# Designing a minibinder against the toxin RelE

How can a small protein grip a surface where greasy side chains lie among positively charged lysines and arginines? That is the problem posed by this site on RelE, a bacterial addiction module toxin. Covering nonpolar groups is generally favorable, but burying a charge without a partner is costly.

Target sequence: MYKIDITKAAGKFIKKLPPKQYRQVVSTILALRENPKPNDSKQLSGYSEYYRVDIGEYRIVYRFDNDTVYIAVIGNRNDDEVYRRFKQQNQ

Starting binder, 66 residues: EEEEEEESYYEYALAAAKGNPKKVKELRKYYNGSFKSDLSTDVQIDNLYKALELMEEIEEELEEEQ

In silico complex, binder last:
């Protein structure tokens, strides 16, 4: 089972969510421990090491190695903010 | 000048709290408790929230000590 590592930006985003949405998003993150490439994951365009999964209105951008899933950014899936924040982190 | 590249929130908070053994112990308890698969999913989710609260508190205290 993979370890989970969460960036400061992602952690702050999920903490601000209403309780129901917080639990939905975190449940999805915990599930990545067993399978970091679920059937509904997709590679992030332009960044071959990164993947995304959607849950409700939210998108989780992450990467993984043989040991750890690294949660990079979480945001609204209908908003360029997720992509913009991700690009800032990888400058 | 690098701002928060894929830096681990947990590792950042541990480093910031190293002078306070009580907070270090609490952070490790809640963060590690978030991933103990023998705990219920609800407990794991709750432990992560507590870890996030503590990491935010540690960060805020560091910023206020100018």

All structures and binding outcomes here are computed, and none has been measured experimentally.

Initially, the binder's third helix lies against RelE's helices, while binder Y9 and Y31 hydrogen-bond to the backbone of a RelE strand. Every swap is in the binder and is made on the current lead, the best design so far.

## 1. S8K and Y12W

Problem: Briefly, what do S8K and Y12W do to binding?

Solution: They are predicted to impair it greatly. In the lead, binder S8 hydrogen-bonds to RelE D5, and binder Y12 rests against RelE K8. The variant cannot be placed reliably, so its contacts offer no explanation. The starting design stays.

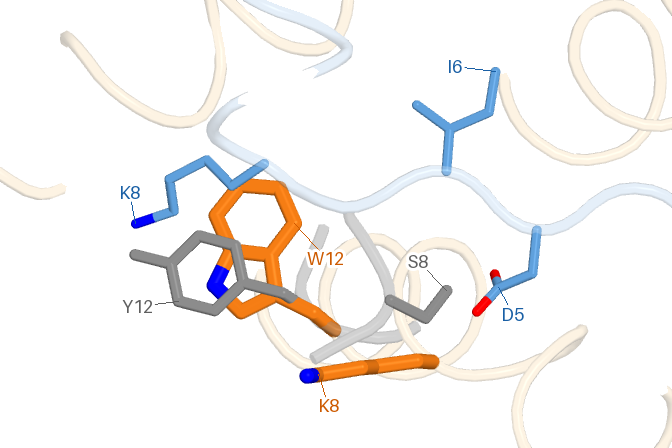
S8K and Y12W overlaid on the earlier pose, with old side chains gray, new ones orange, and RelE D5, I6 and K8 blue. Here and below, any dashes link polar atoms that lie close in one sampled model; the description keeps to bonds found in a majority of the models.

## 2. Y9L, Y12W and E53Y

Problem: How do Y9L, Y12W and E53Y alter recognition of RelE?

Solution: Predicted recognition worsens. Binder L9 keeps the backbone hydrogen bond to RelE I6 but loses the tyrosine's contacts with RelE T7, G11 and K12. Binder W12 still meets RelE K8, while position 53 leaves RelE K15. Reduced coverage may be the cost, and the swaps are dropped.

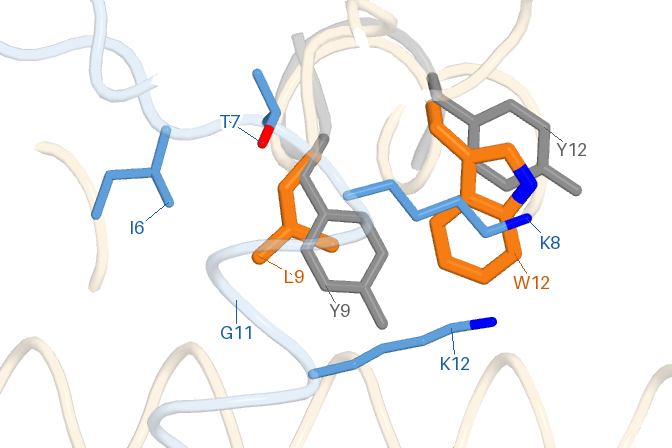
Y9L and Y12W beside RelE I6, T7, K8, G11 and K12.

## 3. E6S and Y9F

Problem: How do E6S and Y9F change the interaction?

Solution: The modelled interaction is diminished. Binder loop position 6 gives up a hydrogen bond to RelE Y50 and a salt bridge to RelE R63. The binder shifts, taking position 9 from RelE I6 to RelE L17, P19 and Y22. Neither swap is kept.

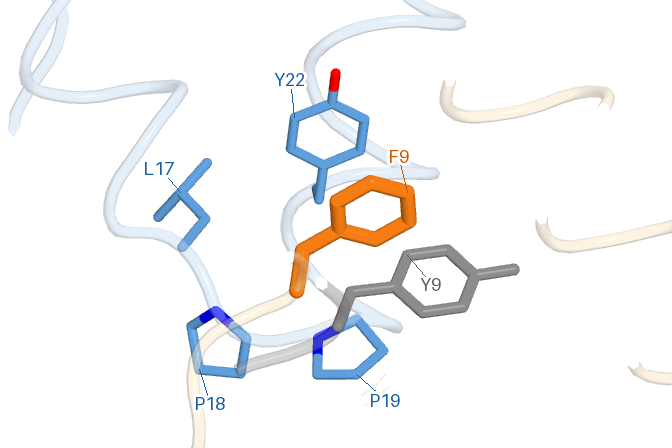
Y9F near RelE L17, P19 and Y22, with the old binder overlaid on the new pose.

## 4. E3Y, E26L and S37D

Problem: Do E3Y, E26L and S37D enhance binding?

Solution: Yes, predicted binding improves. Binder loop position 3, previously unengaged, sets an aromatic ring against RelE Y50 and F86. Binder D37 keeps contact with RelE M1 and adds a salt bridge to RelE R33, which loses its hydrogen bond to binder Q44. Binder E5 also engages RelE Y50 and R63, while binder L26 finds no lasting partner. Any of the gains could contribute, and all three swaps enter the lead.

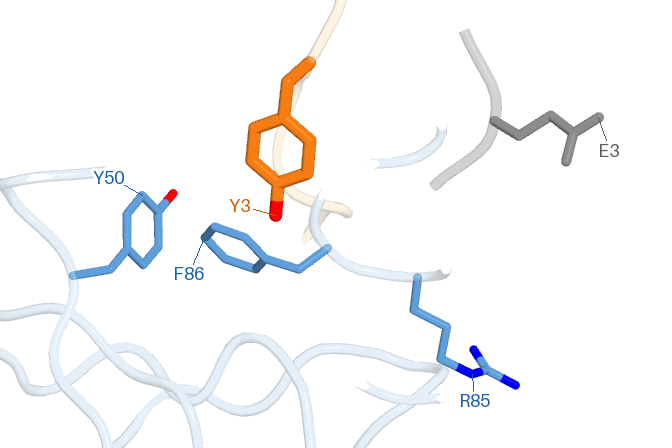
E3Y near RelE Y50, R85 and F86, with the old binder overlaid on the new pose.

## 5. Y3E and I45Y

Problem: Does the design with Y3E and I45Y retain less affinity than the current lead?

Solution: Yes, far less is predicted. Binder position 3 loses its aromatic contacts. In a shifted pose, position 45 leaves RelE Y22, R23 and V26 for RelE I4, L30 and R33. The two effects cannot be separated here, and the lead stands.

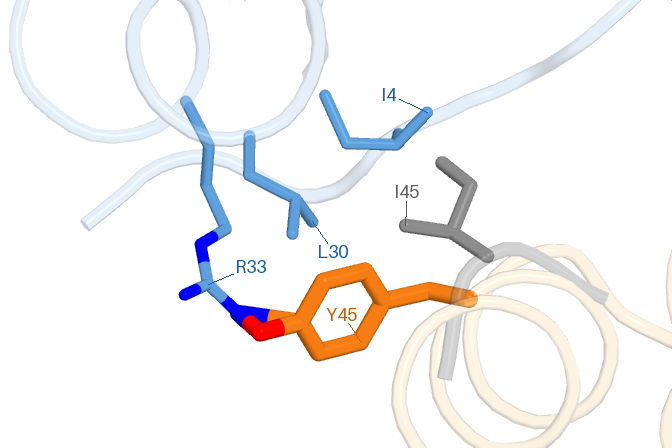
I45Y near RelE I4, L30 and R33, with the old binder overlaid on the new pose.

## 6. E6D and D46G

Problem: Is combining E6D and D46G affinity-enhancing, affinity-reducing or neutral?

Solution: Affinity-reducing, by prediction. Binder D6 gains a salt bridge to RelE R85, but position 46 loses its bridge to RelE R23. Glycine may also loosen the binder's third helix. Both swaps are dropped.

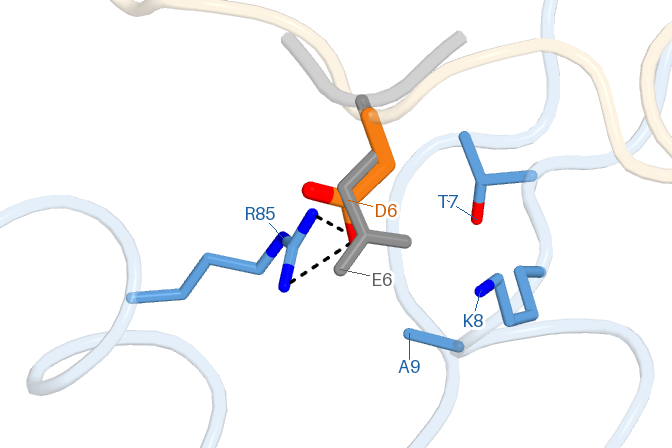
E6D beside RelE T7, K8, A9 and R85.

## 7. Y12R and I45V

Problem: Briefly, what do Y12R and I45V do to binding?

Solution: They impair predicted binding severely. Binder R12 puts a positive charge near RelE K8, where tyrosine had rested, and the smaller V45 loses RelE R23. Repulsion and thinner packing are plausible causes. The lead is unchanged.

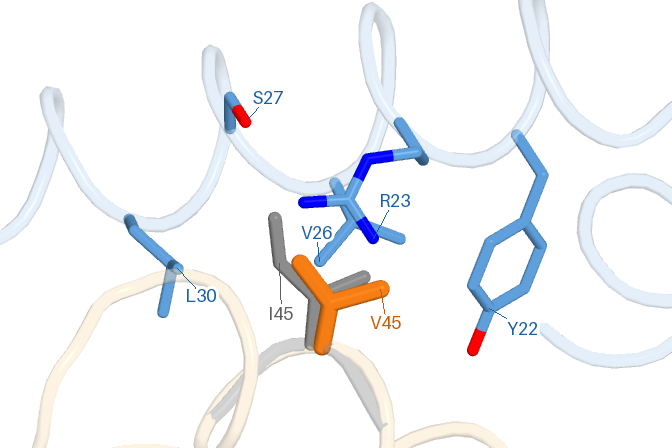
I45V beside RelE Y22, R23 and V26.

## 8. V43A and L48F

Problem: How do V43A and L48F alter recognition?

Solution: Computed recognition is essentially unchanged. Binder position 43 has no stable contact either way. Binder F48 keeps RelE V26 but loses RelE I6, against which binder Y9 now packs, perhaps compensating. Neither swap is adopted.

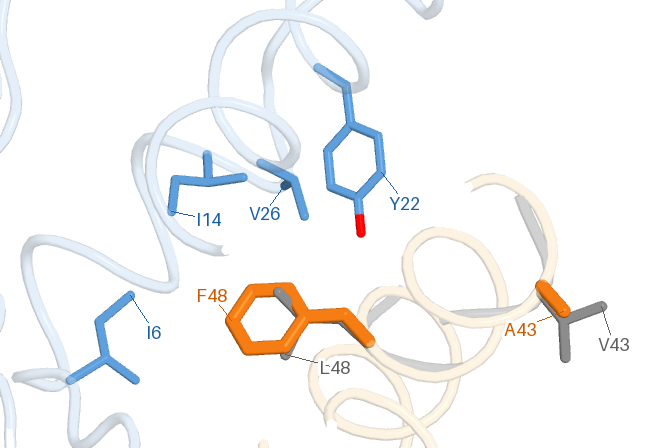
L48F and V43A with RelE I6, I14, Y22 and V26.

## 9. Y9S and I45V

Problem: How do Y9S and I45V change the interaction?

Solution: The predicted interaction is greatly diminished. Binder S9 keeps its backbone bond to RelE I6 but loses RelE K12, while binder V45 retains isoleucine's partners. Smaller side chains probably bury less surface, though the contacts hardly explain so large a drop. The lead stays.

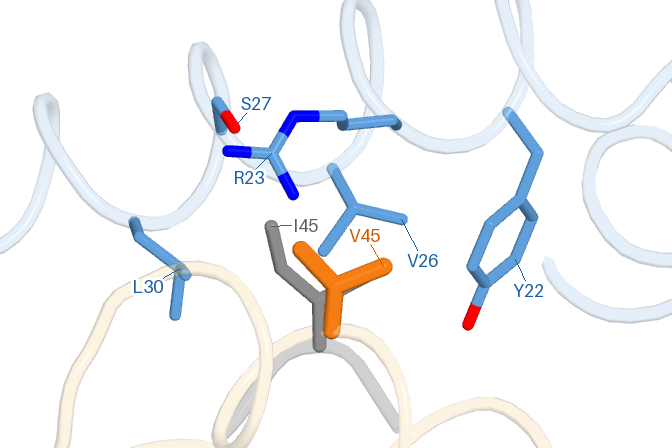
I45V with RelE Y22, R23, V26 and L30.

## 10. S34A and I45Y

Problem: Do S34A and I45Y enhance binding?

Solution: Yes, modelled binding is enhanced. Binder Y45 keeps the backbone hydrogen bond to RelE Y22 and spreads across RelE R23, V26, S27 and L30. This may outweigh the lost salt bridge between binder D46 and RelE R23. Binder A34, like the serine, only grazes RelE L30 but may steady the second helix.

Both swaps join the lead. Design 5 paired I45Y with Y3E, so the accompanying swap appears to matter.

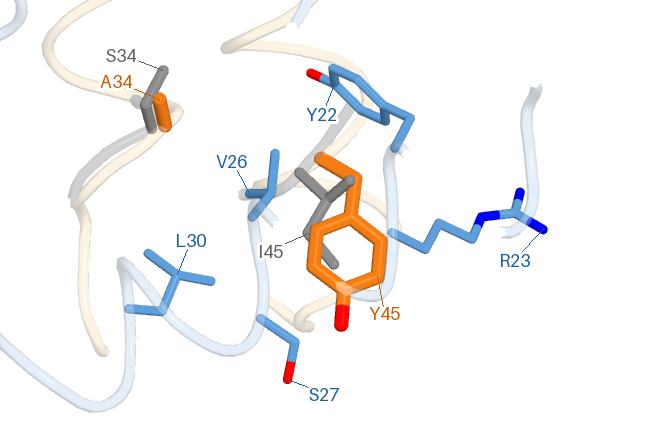
I45Y and S34A with RelE Y22, R23, V26, S27 and L30.

## 11. F35V and E59W

Problem: Does the design with F35V and E59W retain less affinity than the current lead?

Solution: Yes, its expected affinity is far lower. In the lead, binder F35 covers RelE I4, L30 and R33, and binder E59 pairs with RelE K8 and K12. The swaps remove that ring and that charge, and either loss might explain why no dependable pose emerges. Both are discarded.

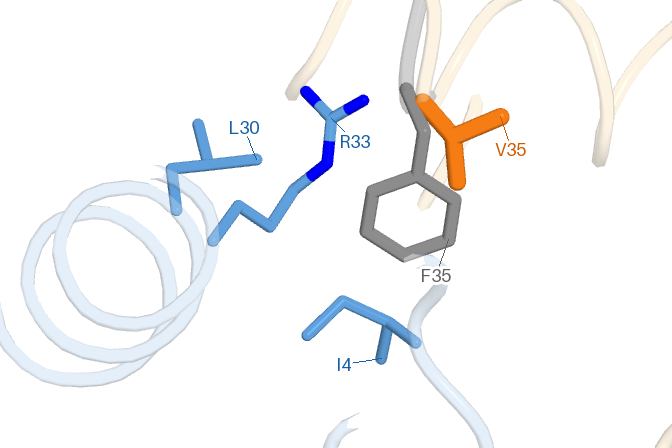
F35V overlaid on the earlier pose near RelE I4, L30 and R33.

## 12. Y3V and L52Y

Problem: Is combining Y3V and L52Y affinity-enhancing, affinity-reducing or neutral?

Solution: Strongly affinity-reducing, as computed. Binder V3 loses the tyrosine's contacts, including RelE Y47, Y50 and F86. Binder Y52 bonds to the backbone of RelE I6 but abandons RelE I14 and K15, suggesting that leucine fits there better. The lead holds.

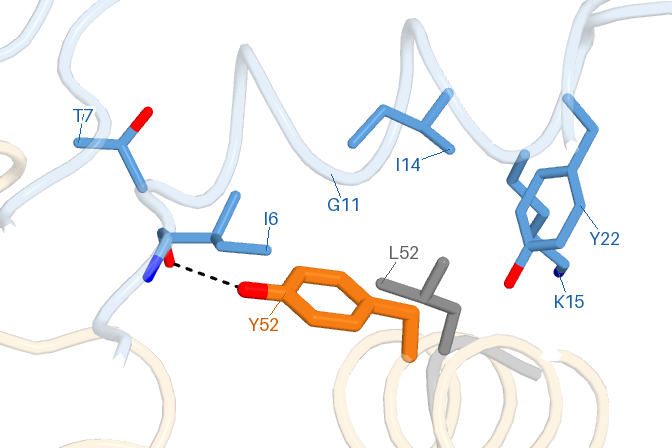
L52Y among RelE I6, G11, I14 and K15.

## 13. E6G and Y31W

Problem: Briefly, what do E6G and Y31W do to binding?

Solution: They are predicted to improve it. In the binder's second helix, W31 trades a hydrogen bond to the backbone of RelE I4 for nonpolar contact with RelE I6. Binder G6 gives up glutamate's bonds to the backbone of RelE K8 and A9, and binder Y3 now bonds to RelE K8 instead. Better burial or a more flexible loop could be responsible. Both swaps are carried forward.

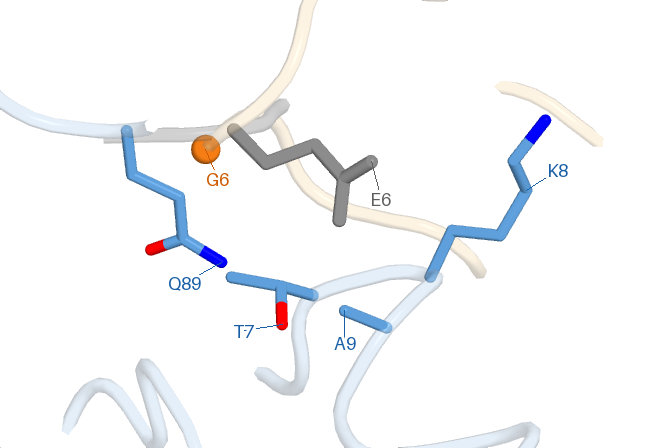
E6G near RelE T7, K8, A9 and Q89.

## 14. G6H, Y45F and Y49W

Problem: How do G6H, Y45F and Y49W alter recognition?

Solution: Predicted recognition worsens sharply. The binder slides, moving position 45 from RelE R23, V26 and S27 to RelE I6, G11, I14 and K15. Position 49 leaves RelE K15 and Y22 for RelE D5 and I6, and binder H6 lands on RelE L30. No single swap can be blamed, and none is kept.

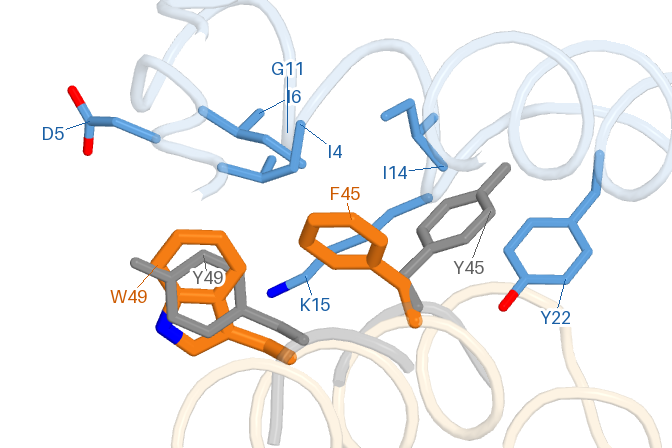
Y45F and Y49W near RelE D5, I6, I14 and Y22, with the old binder overlaid on the new pose.

## 15. S8K and Y49M

Problem: How do S8K and Y49M change the interaction?

Solution: The computed interaction is much diminished. In a different pose, binder position 8 exchanges its hydrogen bond to RelE D5 for a salt bridge to RelE E34. Position 49 leaves RelE K15 and Y22 for RelE I6. Both designs containing S8K fare badly, though neither isolates it. The lead remains.

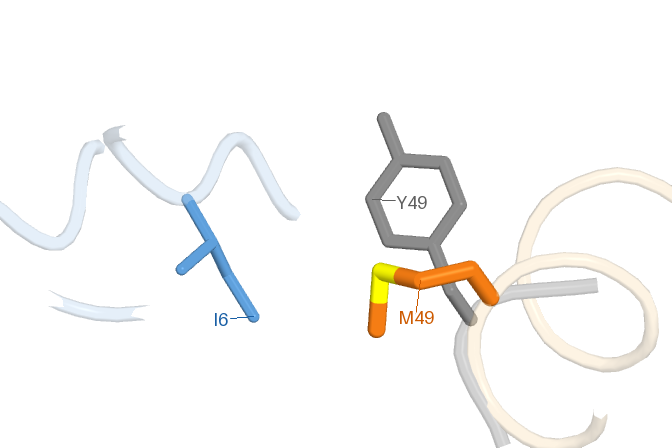
Y49M near RelE I6, with the old binder overlaid on the new pose.

## 16. E1Q and K18R

Problem: Do E1Q and K18R enhance binding?

Solution: No, predicted binding is about the same. Neither the binder's first residue nor position 18 in its first helix engages RelE consistently, before or after. The swaps are not retained.

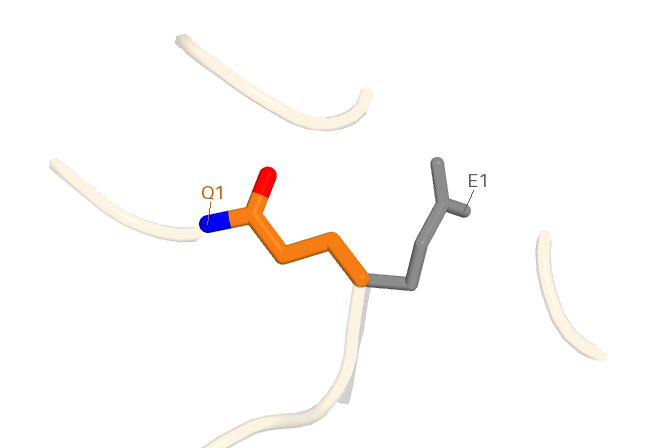
E1Q, with no RelE residue close enough to draw.

## 17. K22E and R28K

Problem: Does the design with K22E and R28K retain less affinity than the current lead?

Solution: No, it is expected to retain about the same. Both positions in the binder's second helix remain without lasting target contacts, probably why even a charge reversal is tolerated. The lead is unchanged.

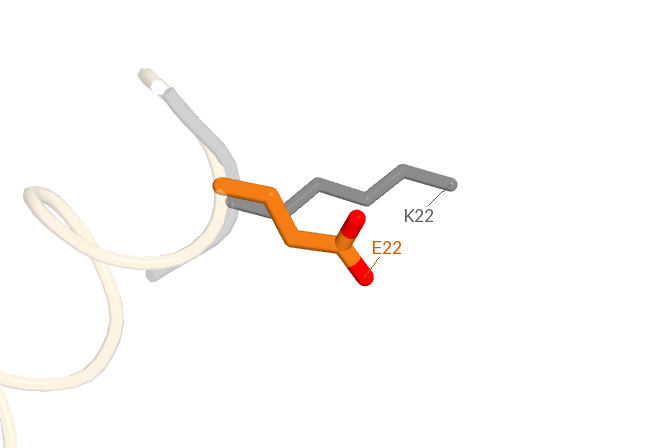
K22E, with no RelE residue close enough to draw.

## What RelE wants from a binder

Design 13 is the best overall, with predicted binding far better than the start. It carries E3Y, E6G, E26L, Y31W, S34A, S37D and I45Y.

Final sequence: EEYEEGESYYEYALAAAKGNPKKVKLLRKYWNGAFKDDLSTDVQYDNLYKALELMEEIEEELEEEQ

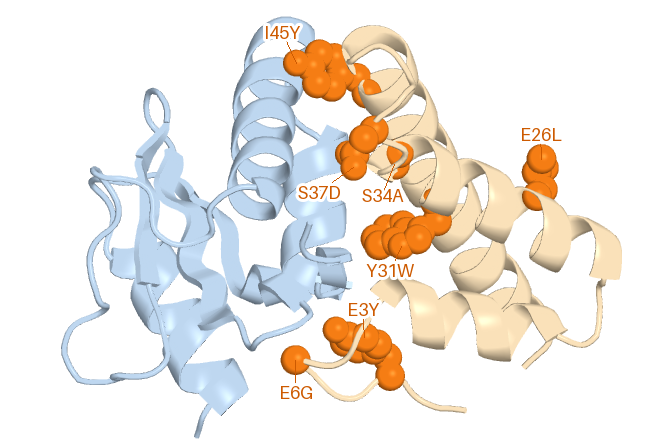
The final complex, with RelE pale blue, the binder pale orange and side chains that differ from the start as orange spheres.

The predictions favor a broad aromatic and nonpolar face. Binder W31 and F35 cover RelE's strand at I6 and I4, while binder Y45, L48, Y49 and L52 lie along its helices. Binder Y3 and Y9 rest against RelE K8, and Y9 also pairs with the strand's backbone.

Around this face, they favor complementary polar groups: binder S8 for RelE D5, and acidic binder D37, E56 and E59 for RelE R33, K15 and the K8/K12 pair, respectively.

They disfavor designs that shrink binder positions 3, 9, 35 or 45, put positive charge at 8 or 12, place glycine at 46, or replace Y49, L52 or E59. Because swaps always come in groups, these preferences for individual positions remain inferences.